Biochemist: The target is thiamine-phosphate synthase from Acidaminococcus, with this sequence: MKRTIDYSLYLVTDRKVTDKKGRDFYEAVEEALQAGITLVQLREKDVTTEERIAIGRKVKILCDHYDVPLLVDDDIACAKAIGADGVHLGQSDESLARGRQELGNDAIIGISAHNLEEAQAALRGGADYLGVGALYPTETKKDASCLGLGPFREIIAAISLPIVGIGGIGKKEFPEVMKCGAAGCAMISSILGAEDITATVKAMKMAYEALRKGE

Our starting minibinder is: MFEVEFNVFAKENNIAADVKETVFKVARENGLGVKLESLSEELKDVNLKLKVRPEDKLADDEEEDLKKVRRVARKIGKRLREKGYEVVIIIQPV

Co-folded model of the target and the binder:
């Protein structure tokens, strides 16, 4: 049976963020989970699958303790090896079908989409949720190439899947993205690199609770 | 009162005694009362669970107590990493 997912406070990992801050990666993830993160994606670039599995098993210990689902970015073999709840995949024609084949019908498979056409294709292909962005400028994506909230709202209105906002989202942007009808926000440095991880996560959780009550 | 769980990963077997000694020493040096709940070792991995409280705190403030426990747990983690271990730490009010 497929696990029910709360997408609202979606942590995406990146050890470079914690390394740059002189912060232990697992301690930061644990603190974020304790504070109320609802979903974790293991994202480890530039490592082998074996290395990713070793890291993922340690992250899985934390996620299991807090009863929070764990997804793996791109690496289906890693997701299978660590018993992750699913994967998040890019726009490869074969990636969604391969993920479903390897992980089964109960796995959660998310797909990145950058426009309505990609979102519609992912829906038809059987994705469980979409990550849509980048919504705001990031180190790798400049303002001129960002999707913005207008087109984001249009995709949400057209697509029946849960949609997670991605890219440049921090404590300030989080409520604005959620007001668009997003199921959640995927965040990296705004959580793992925050001055106070606990306070940051709790503030976003409170903002989300307030929006739900006022709906 | 808190439960602190240390999941320690080593390159060699038979590390449970070293892990326990390190954890208890640093915790006590930094003002935490500790009581062993469980200790298990499987090959190169050790799981150590403790009941923990700050020894010198008279007025209860769970938020401030958690901050102290977390700070000391992180010092323990740093000491264990300096010895060549990897460690995952879970801290939970109980």

How does it sit?

Structural biologist: It lies against a mostly helical patch. From the binder's helix 2, R70, R74 and R81 form salt bridges with the target's acidic D24, E27, E30 and E31. On binder strand 4, V88 and I90 rest against target Y26, K58, L62 and H65, the I91 backbone hydrogen-bonds to E30, and Q92 bonds to H65. Binder E86 and F9 meet target K58. All structures and binding effects here are model predictions, and experiments might show otherwise.

Biochemist: Taking the best design so far as the reference, what does I to T at binder position 89 do?

Structural biologist: It is predicted to be beneficial, and becomes the reference. On strand 4, isoleucine grazes target E27, E30 and L62, and threonine only the latter two. A smaller, polar residue may suit the acidic surroundings, though such faint contacts explain little.

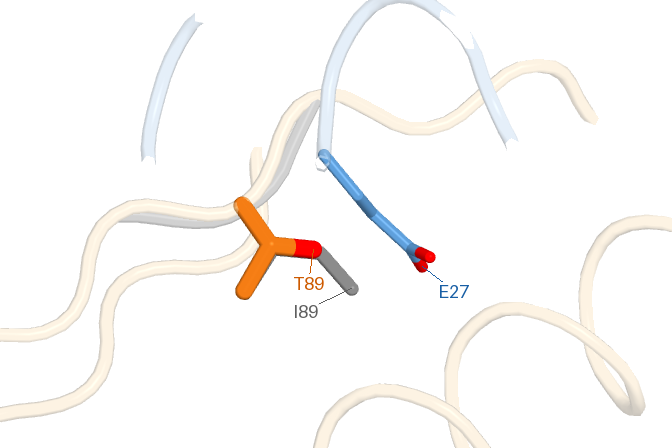
I to T at 89 near target E27, with the old side chain gray, the new one orange and target residues blue. The close-ups each come from a single predicted structure, whose polar contacts are dashed; the text counts only contacts that most of the models share.

Biochemist: And I to K at position 91?

Structural biologist: That comes out far behind in the prediction. In the reference, this residue's backbone hydrogen-bonds to target E30 and Y66; the mutant has no reliable pose. Perhaps isoleucine's branched, nonpolar side chain holds the strand in place.

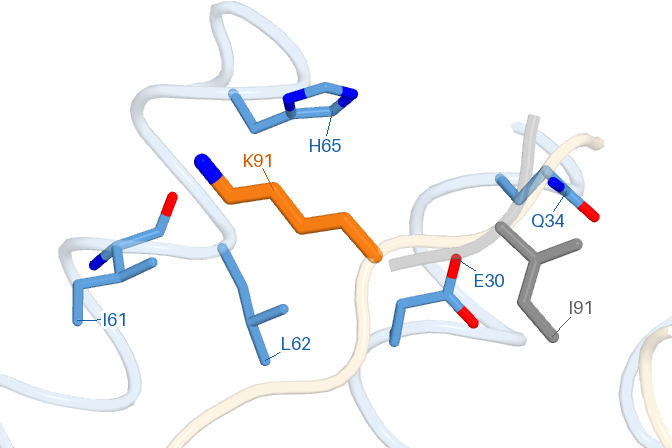
I to K at 91, overlaid on the earlier design's pose, with target E30, Q34, I61, L62 and H65.

Biochemist: What about R to T at position 74, on helix 2?

Structural biologist: The predicted effect is neutral, so the reference stays. Arginine's salt bridges to target E27 and E31 go, but threonine still rests against E27 and hydrogen-bonds to it, which may compensate.

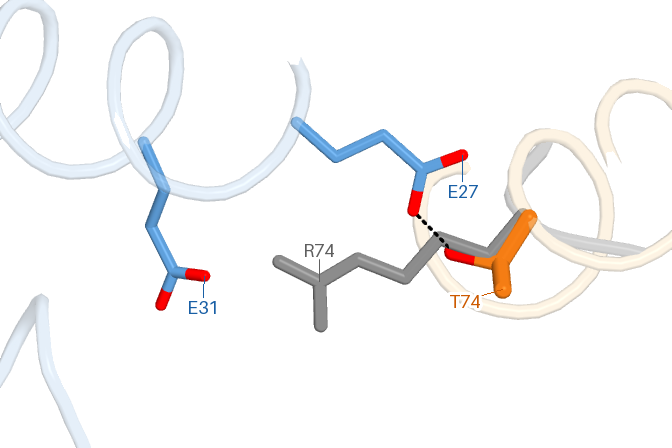
R to T at 74, beside target E27 and E31.

Biochemist: Suppose we pair R to N at position 74 with V to A at position 88.

Structural biologist: The pair is predicted to be strongly deleterious. Asparagine touches target E27 without the salt bridges. Valine fits against target Y26, K58 and L62, whereas alanine scarcely reaches Y26 and L62. Binder Q92 gains packing with H65, but either loss could outweigh that.

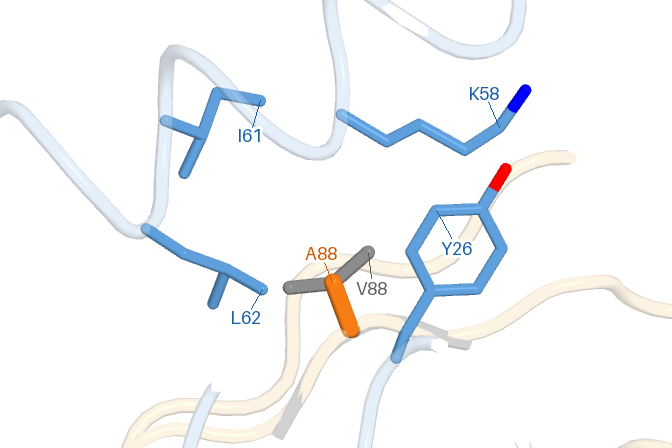
V to A at 88, with target Y26, K58, I61 and L62.

Biochemist: How does T to V at position 89 fare?

Structural biologist: It falls behind in the prediction. Both residues just skim target E30 and L62, yet binder R70 loses its packing with E31, and I90 with L62 and Y66. Valine has nearly threonine's shape, so the hydroxyl may help position the strand.

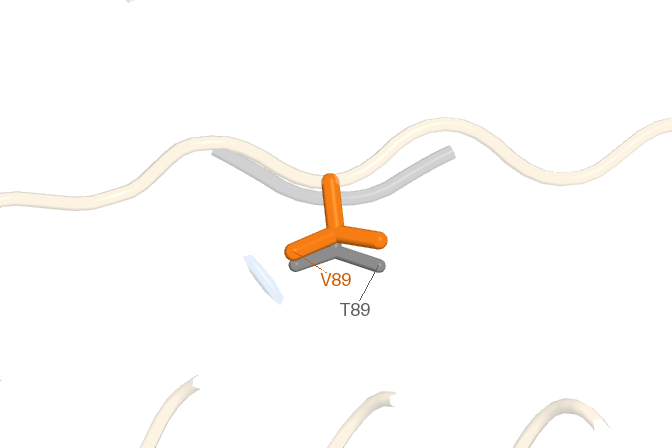
T to V at 89, with no target residue near enough to draw.

Biochemist: What happens with R to L at position 74?

Structural biologist: Leucine is predicted to be deleterious. It stays against target E27, but the salt bridges to E27 and E31 vanish. Unlike threonine, it offers no hydrogen bond in exchange, which probably matters beside carboxylates.

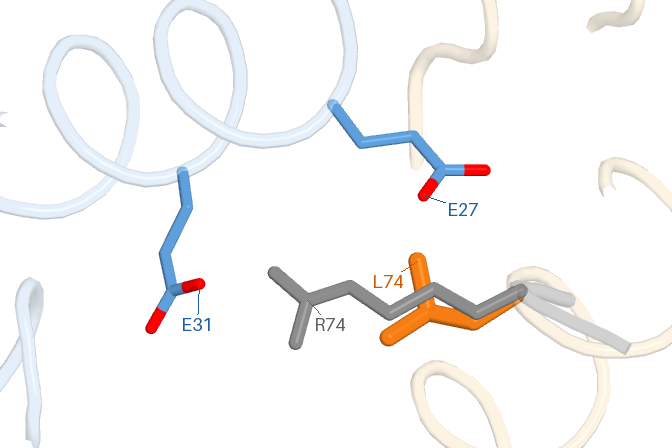
R to L at 74, next to target E27 and E31.

Biochemist: And reversing a charge, R to E at position 70?

Structural biologist: That mutant lands far behind in the prediction. Arginine pairs with target E30 and leans on E31; glutamate only brushes Q34, presumably repelled by those acids. The binder also loses R74's bridge to E27, I90's packing with Y66 and I91's backbone bond to E30.

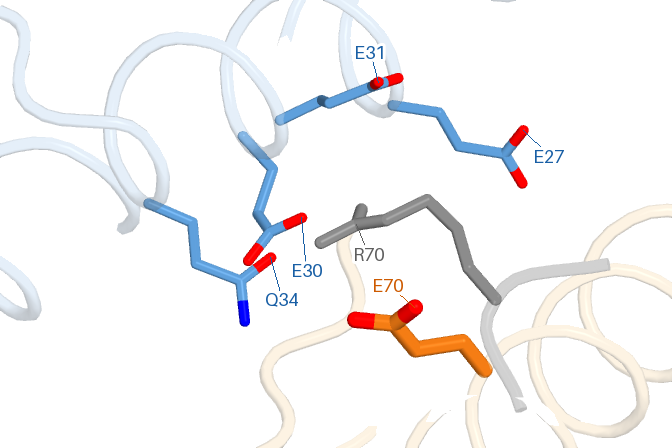
R to E at 70, with target E27, E30, E31 and Q34.

Biochemist: Take G to I at position 77 with I to L at position 91.

Structural biologist: Together they are predicted to be highly deleterious. On helix 2, the faint contact at 77 moves from target E27 to D24. The backbone at 91 keeps E30 but trades Y66 for Q34. Binder R74 loses its bridge to E31, and R81 its bridge to E27 and packing with D24. Bulk at 77 might displace the helix, but the mutations' effects can't be separated.

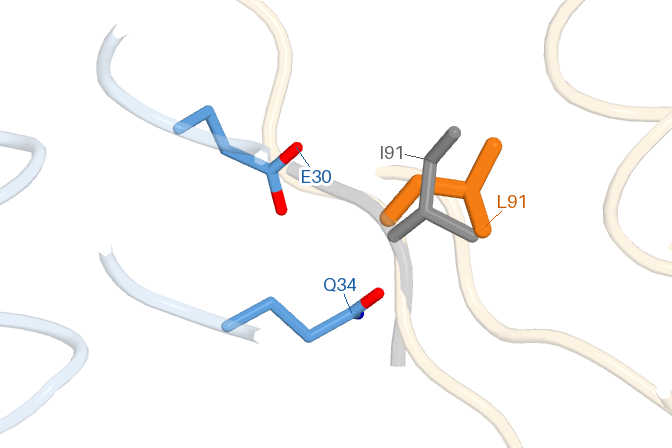
I to L at 91, near target E30 and Q34.

Biochemist: What of R to H at position 81 with I to L at position 90?

Structural biologist: They come out well behind in the prediction, with no trustworthy pose. In the reference, R81 bridges target D24 and E27, and I90 nestles against L62, H65 and Y66. Histidine is shorter and mostly uncharged, and leucine branches differently, so either could be responsible.

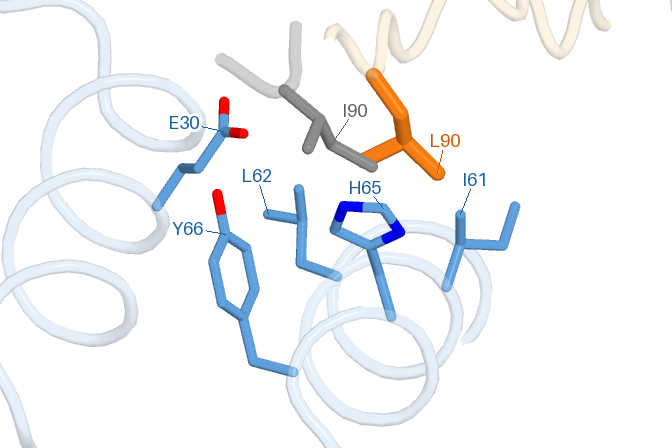
I to L at 90, with target E30, I61, L62, H65 and Y66.

Biochemist: And R to K at position 81 plus T to K at position 89?

Structural biologist: This is predicted to be very deleterious. Binder K81 keeps the bridge to target D24, but neither the packing there nor the bridge to E27. K89 skims E30 and L62 as threonine does. R74's bridge to E31 and I91's backbone bond to Y66 also go. This mutant alone can't apportion the cost.

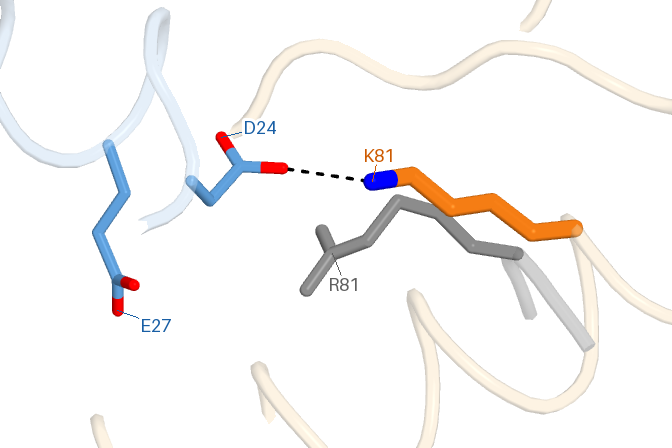
R to K at 81, facing target D24 and E27.

Biochemist: How about A to H at position 73?

Structural biologist: The prediction puts it behind. Either residue only grazes target E27, but neighboring binder R74 loses its packing and bridge with E27, and I91 its backbone bond to Y66. The ring may crowd this part of helix 2.

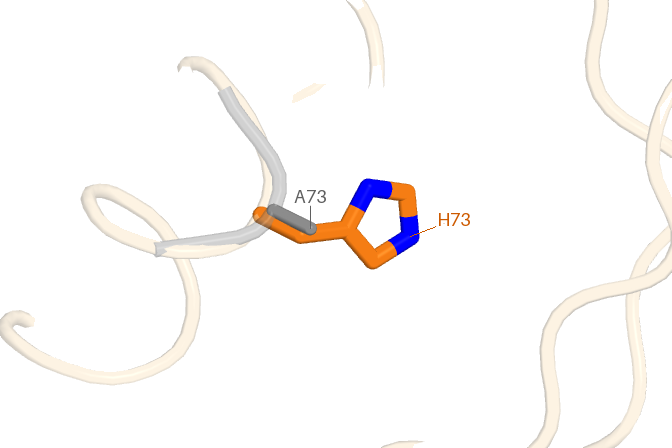
A to H at 73, with no target residue in drawing range.

Biochemist: What does R to K at position 81 do alone?

Structural biologist: Even alone it is predicted to be strongly deleterious. Lysine again retains only the bridge to target D24, and binder R74 loses E31. Charge seems insufficient: arginine's broad guanidinium group can probably span D24 and E27 as lysine's amine cannot.

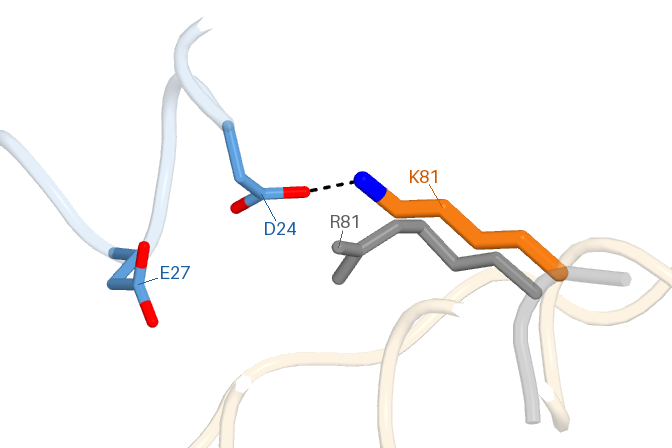
The lone R to K mutation at 81, with target D24 and E27.

Biochemist: Consider N to P at position 7 with R to Q at position 74.

Structural biologist: That combination comes out behind in the prediction. Proline gives up asparagine's light touch on target I61 and may distort strand 1. Glutamine lies against E27 without salt bridges. Either could contribute.

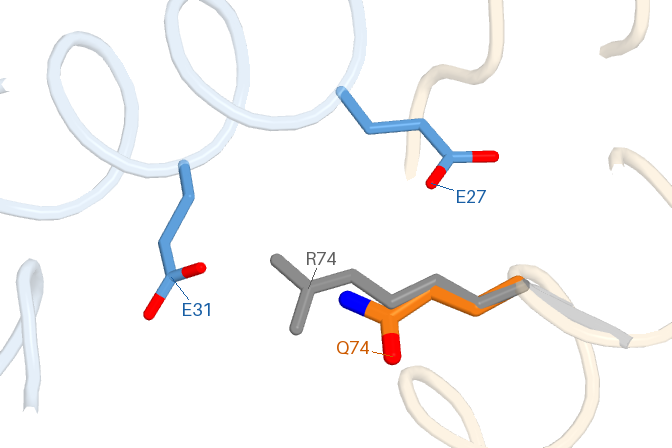
R to Q at 74, alongside target E27 and E31.

Biochemist: And G to A at position 77?

Structural biologist: The predicted effect is severely deleterious. Both residues make only marginal contact with target E27, so the contacts don't explain it. Given the earlier isoleucine mutant, there may be no room for a side chain.

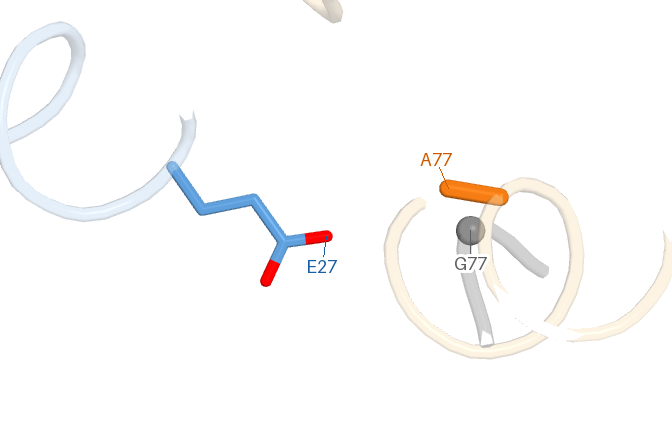
G to A at 77, near target E27.

Biochemist: What about I to V at position 15 with L to M at position 66?

Structural biologist: The pair comes out ahead in the prediction and becomes the reference. Position 15, in a loop, has no stable target contact either way, and 66, on helix 2, only brushes target Q34 before and after. Binder Q92 gains packing with H65, while R74 loses its bridge to E27. That doesn't clearly explain the gain, and neither mutation can be credited alone.

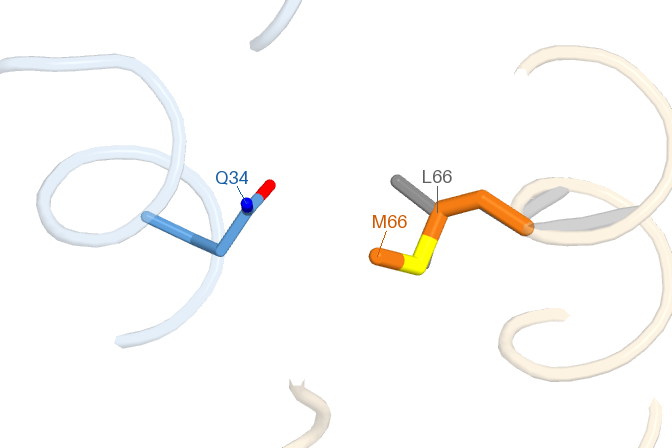
L to M at 66, close to target Q34.

Biochemist: On that background, R to S at position 74?

Structural biologist: It is predicted to be neutral. Serine exchanges arginine's packing with target E27 and bridge to E31 for a hydrogen bond to E27. As with threonine, a hydroxyl seems an adequate substitute.

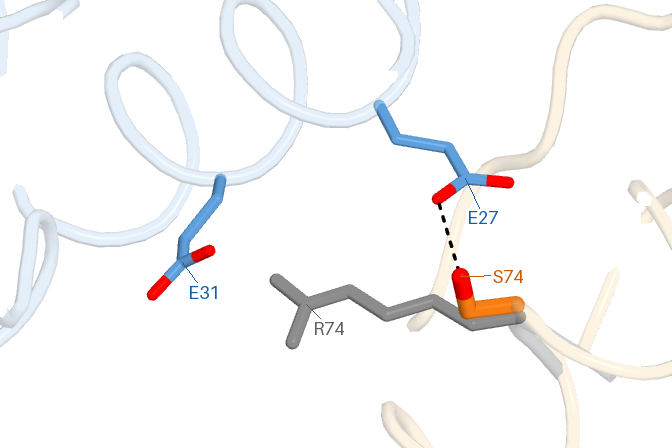
R to S at 74, with target E27 and E31.

Biochemist: And N to H at position 7 together with R to S at position 74?

Structural biologist: That draws about level with the unchanged reference in the prediction. Histidine settles against target I61, which asparagine hardly reaches, and serine again bonds to E27 in place of arginine's contacts.

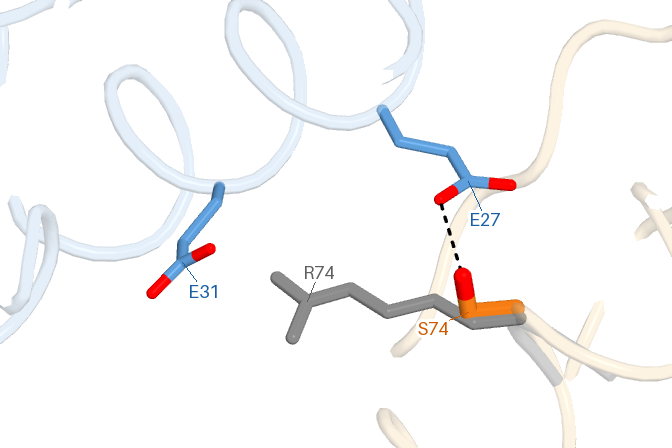
R to S at 74 in the double mutant, beside target E27 and E31.

Biochemist: What does N to H at position 7 do by itself?

Structural biologist: It too is predicted to be neutral. The ring makes fuller contact with target I61 than asparagine does, but that apparently adds little.

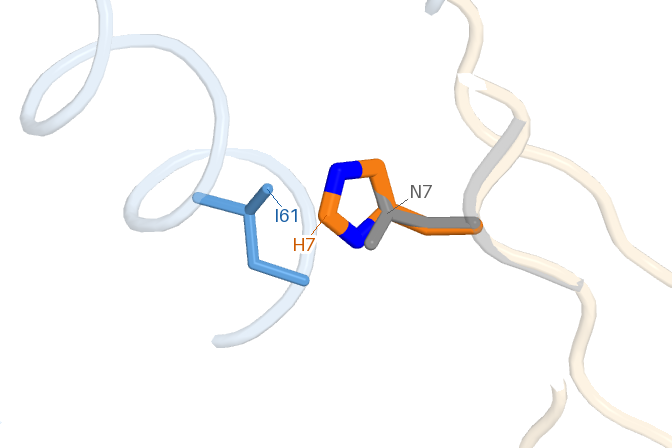
N to H at 7, next to target I61.

Biochemist: Which design is best overall?

Structural biologist: The one with I to T at 89, I to V at 15 and L to M at 66. It comes out ahead of the start in the prediction, with a confidently modelled interface. Its sequence is: MFEVEFNVFAKENNVAADVKETVFKVARENGLGVKLESLSEELKDVNLKLKVRPEDKLADDEEEDMKKVRRVARKIGKRLREKGYEVVTIIQPV

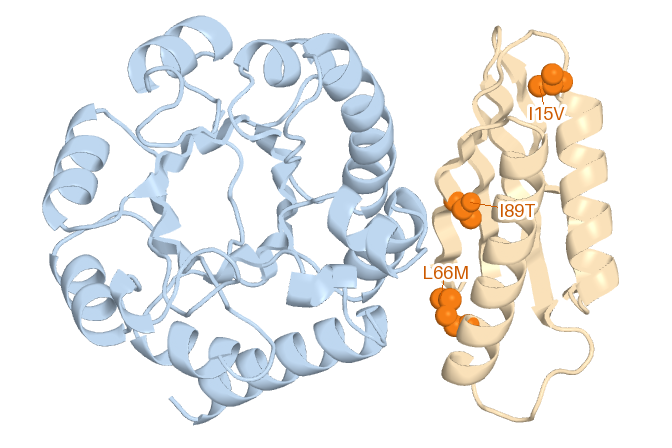
The final complex, target pale blue and binder pale orange, with side chains that differ from the start as orange spheres.

Biochemist: So what does this target want from a binder?

Structural biologist: The predictions favor arginine at binder positions 70 and 81, facing target E30 and the D24 and E27 pair. Position 74 accepts arginine or a small hydroxyl residue bonding to E27. They favor threonine at 89, and retaining the branched, nonpolar V88 and I90 against the surface around target L62, though those two are changed only alongside other mutations. I91 supplies backbone bonds to E30 and Y66, while F9, E86 and Q92 complete the interface at K58, I61 and H65. The predictions argue against glutamate at 70, lysine at 81 or 91, leucine at 74, histidine at 73, and replacing glycine at 77, even with alanine.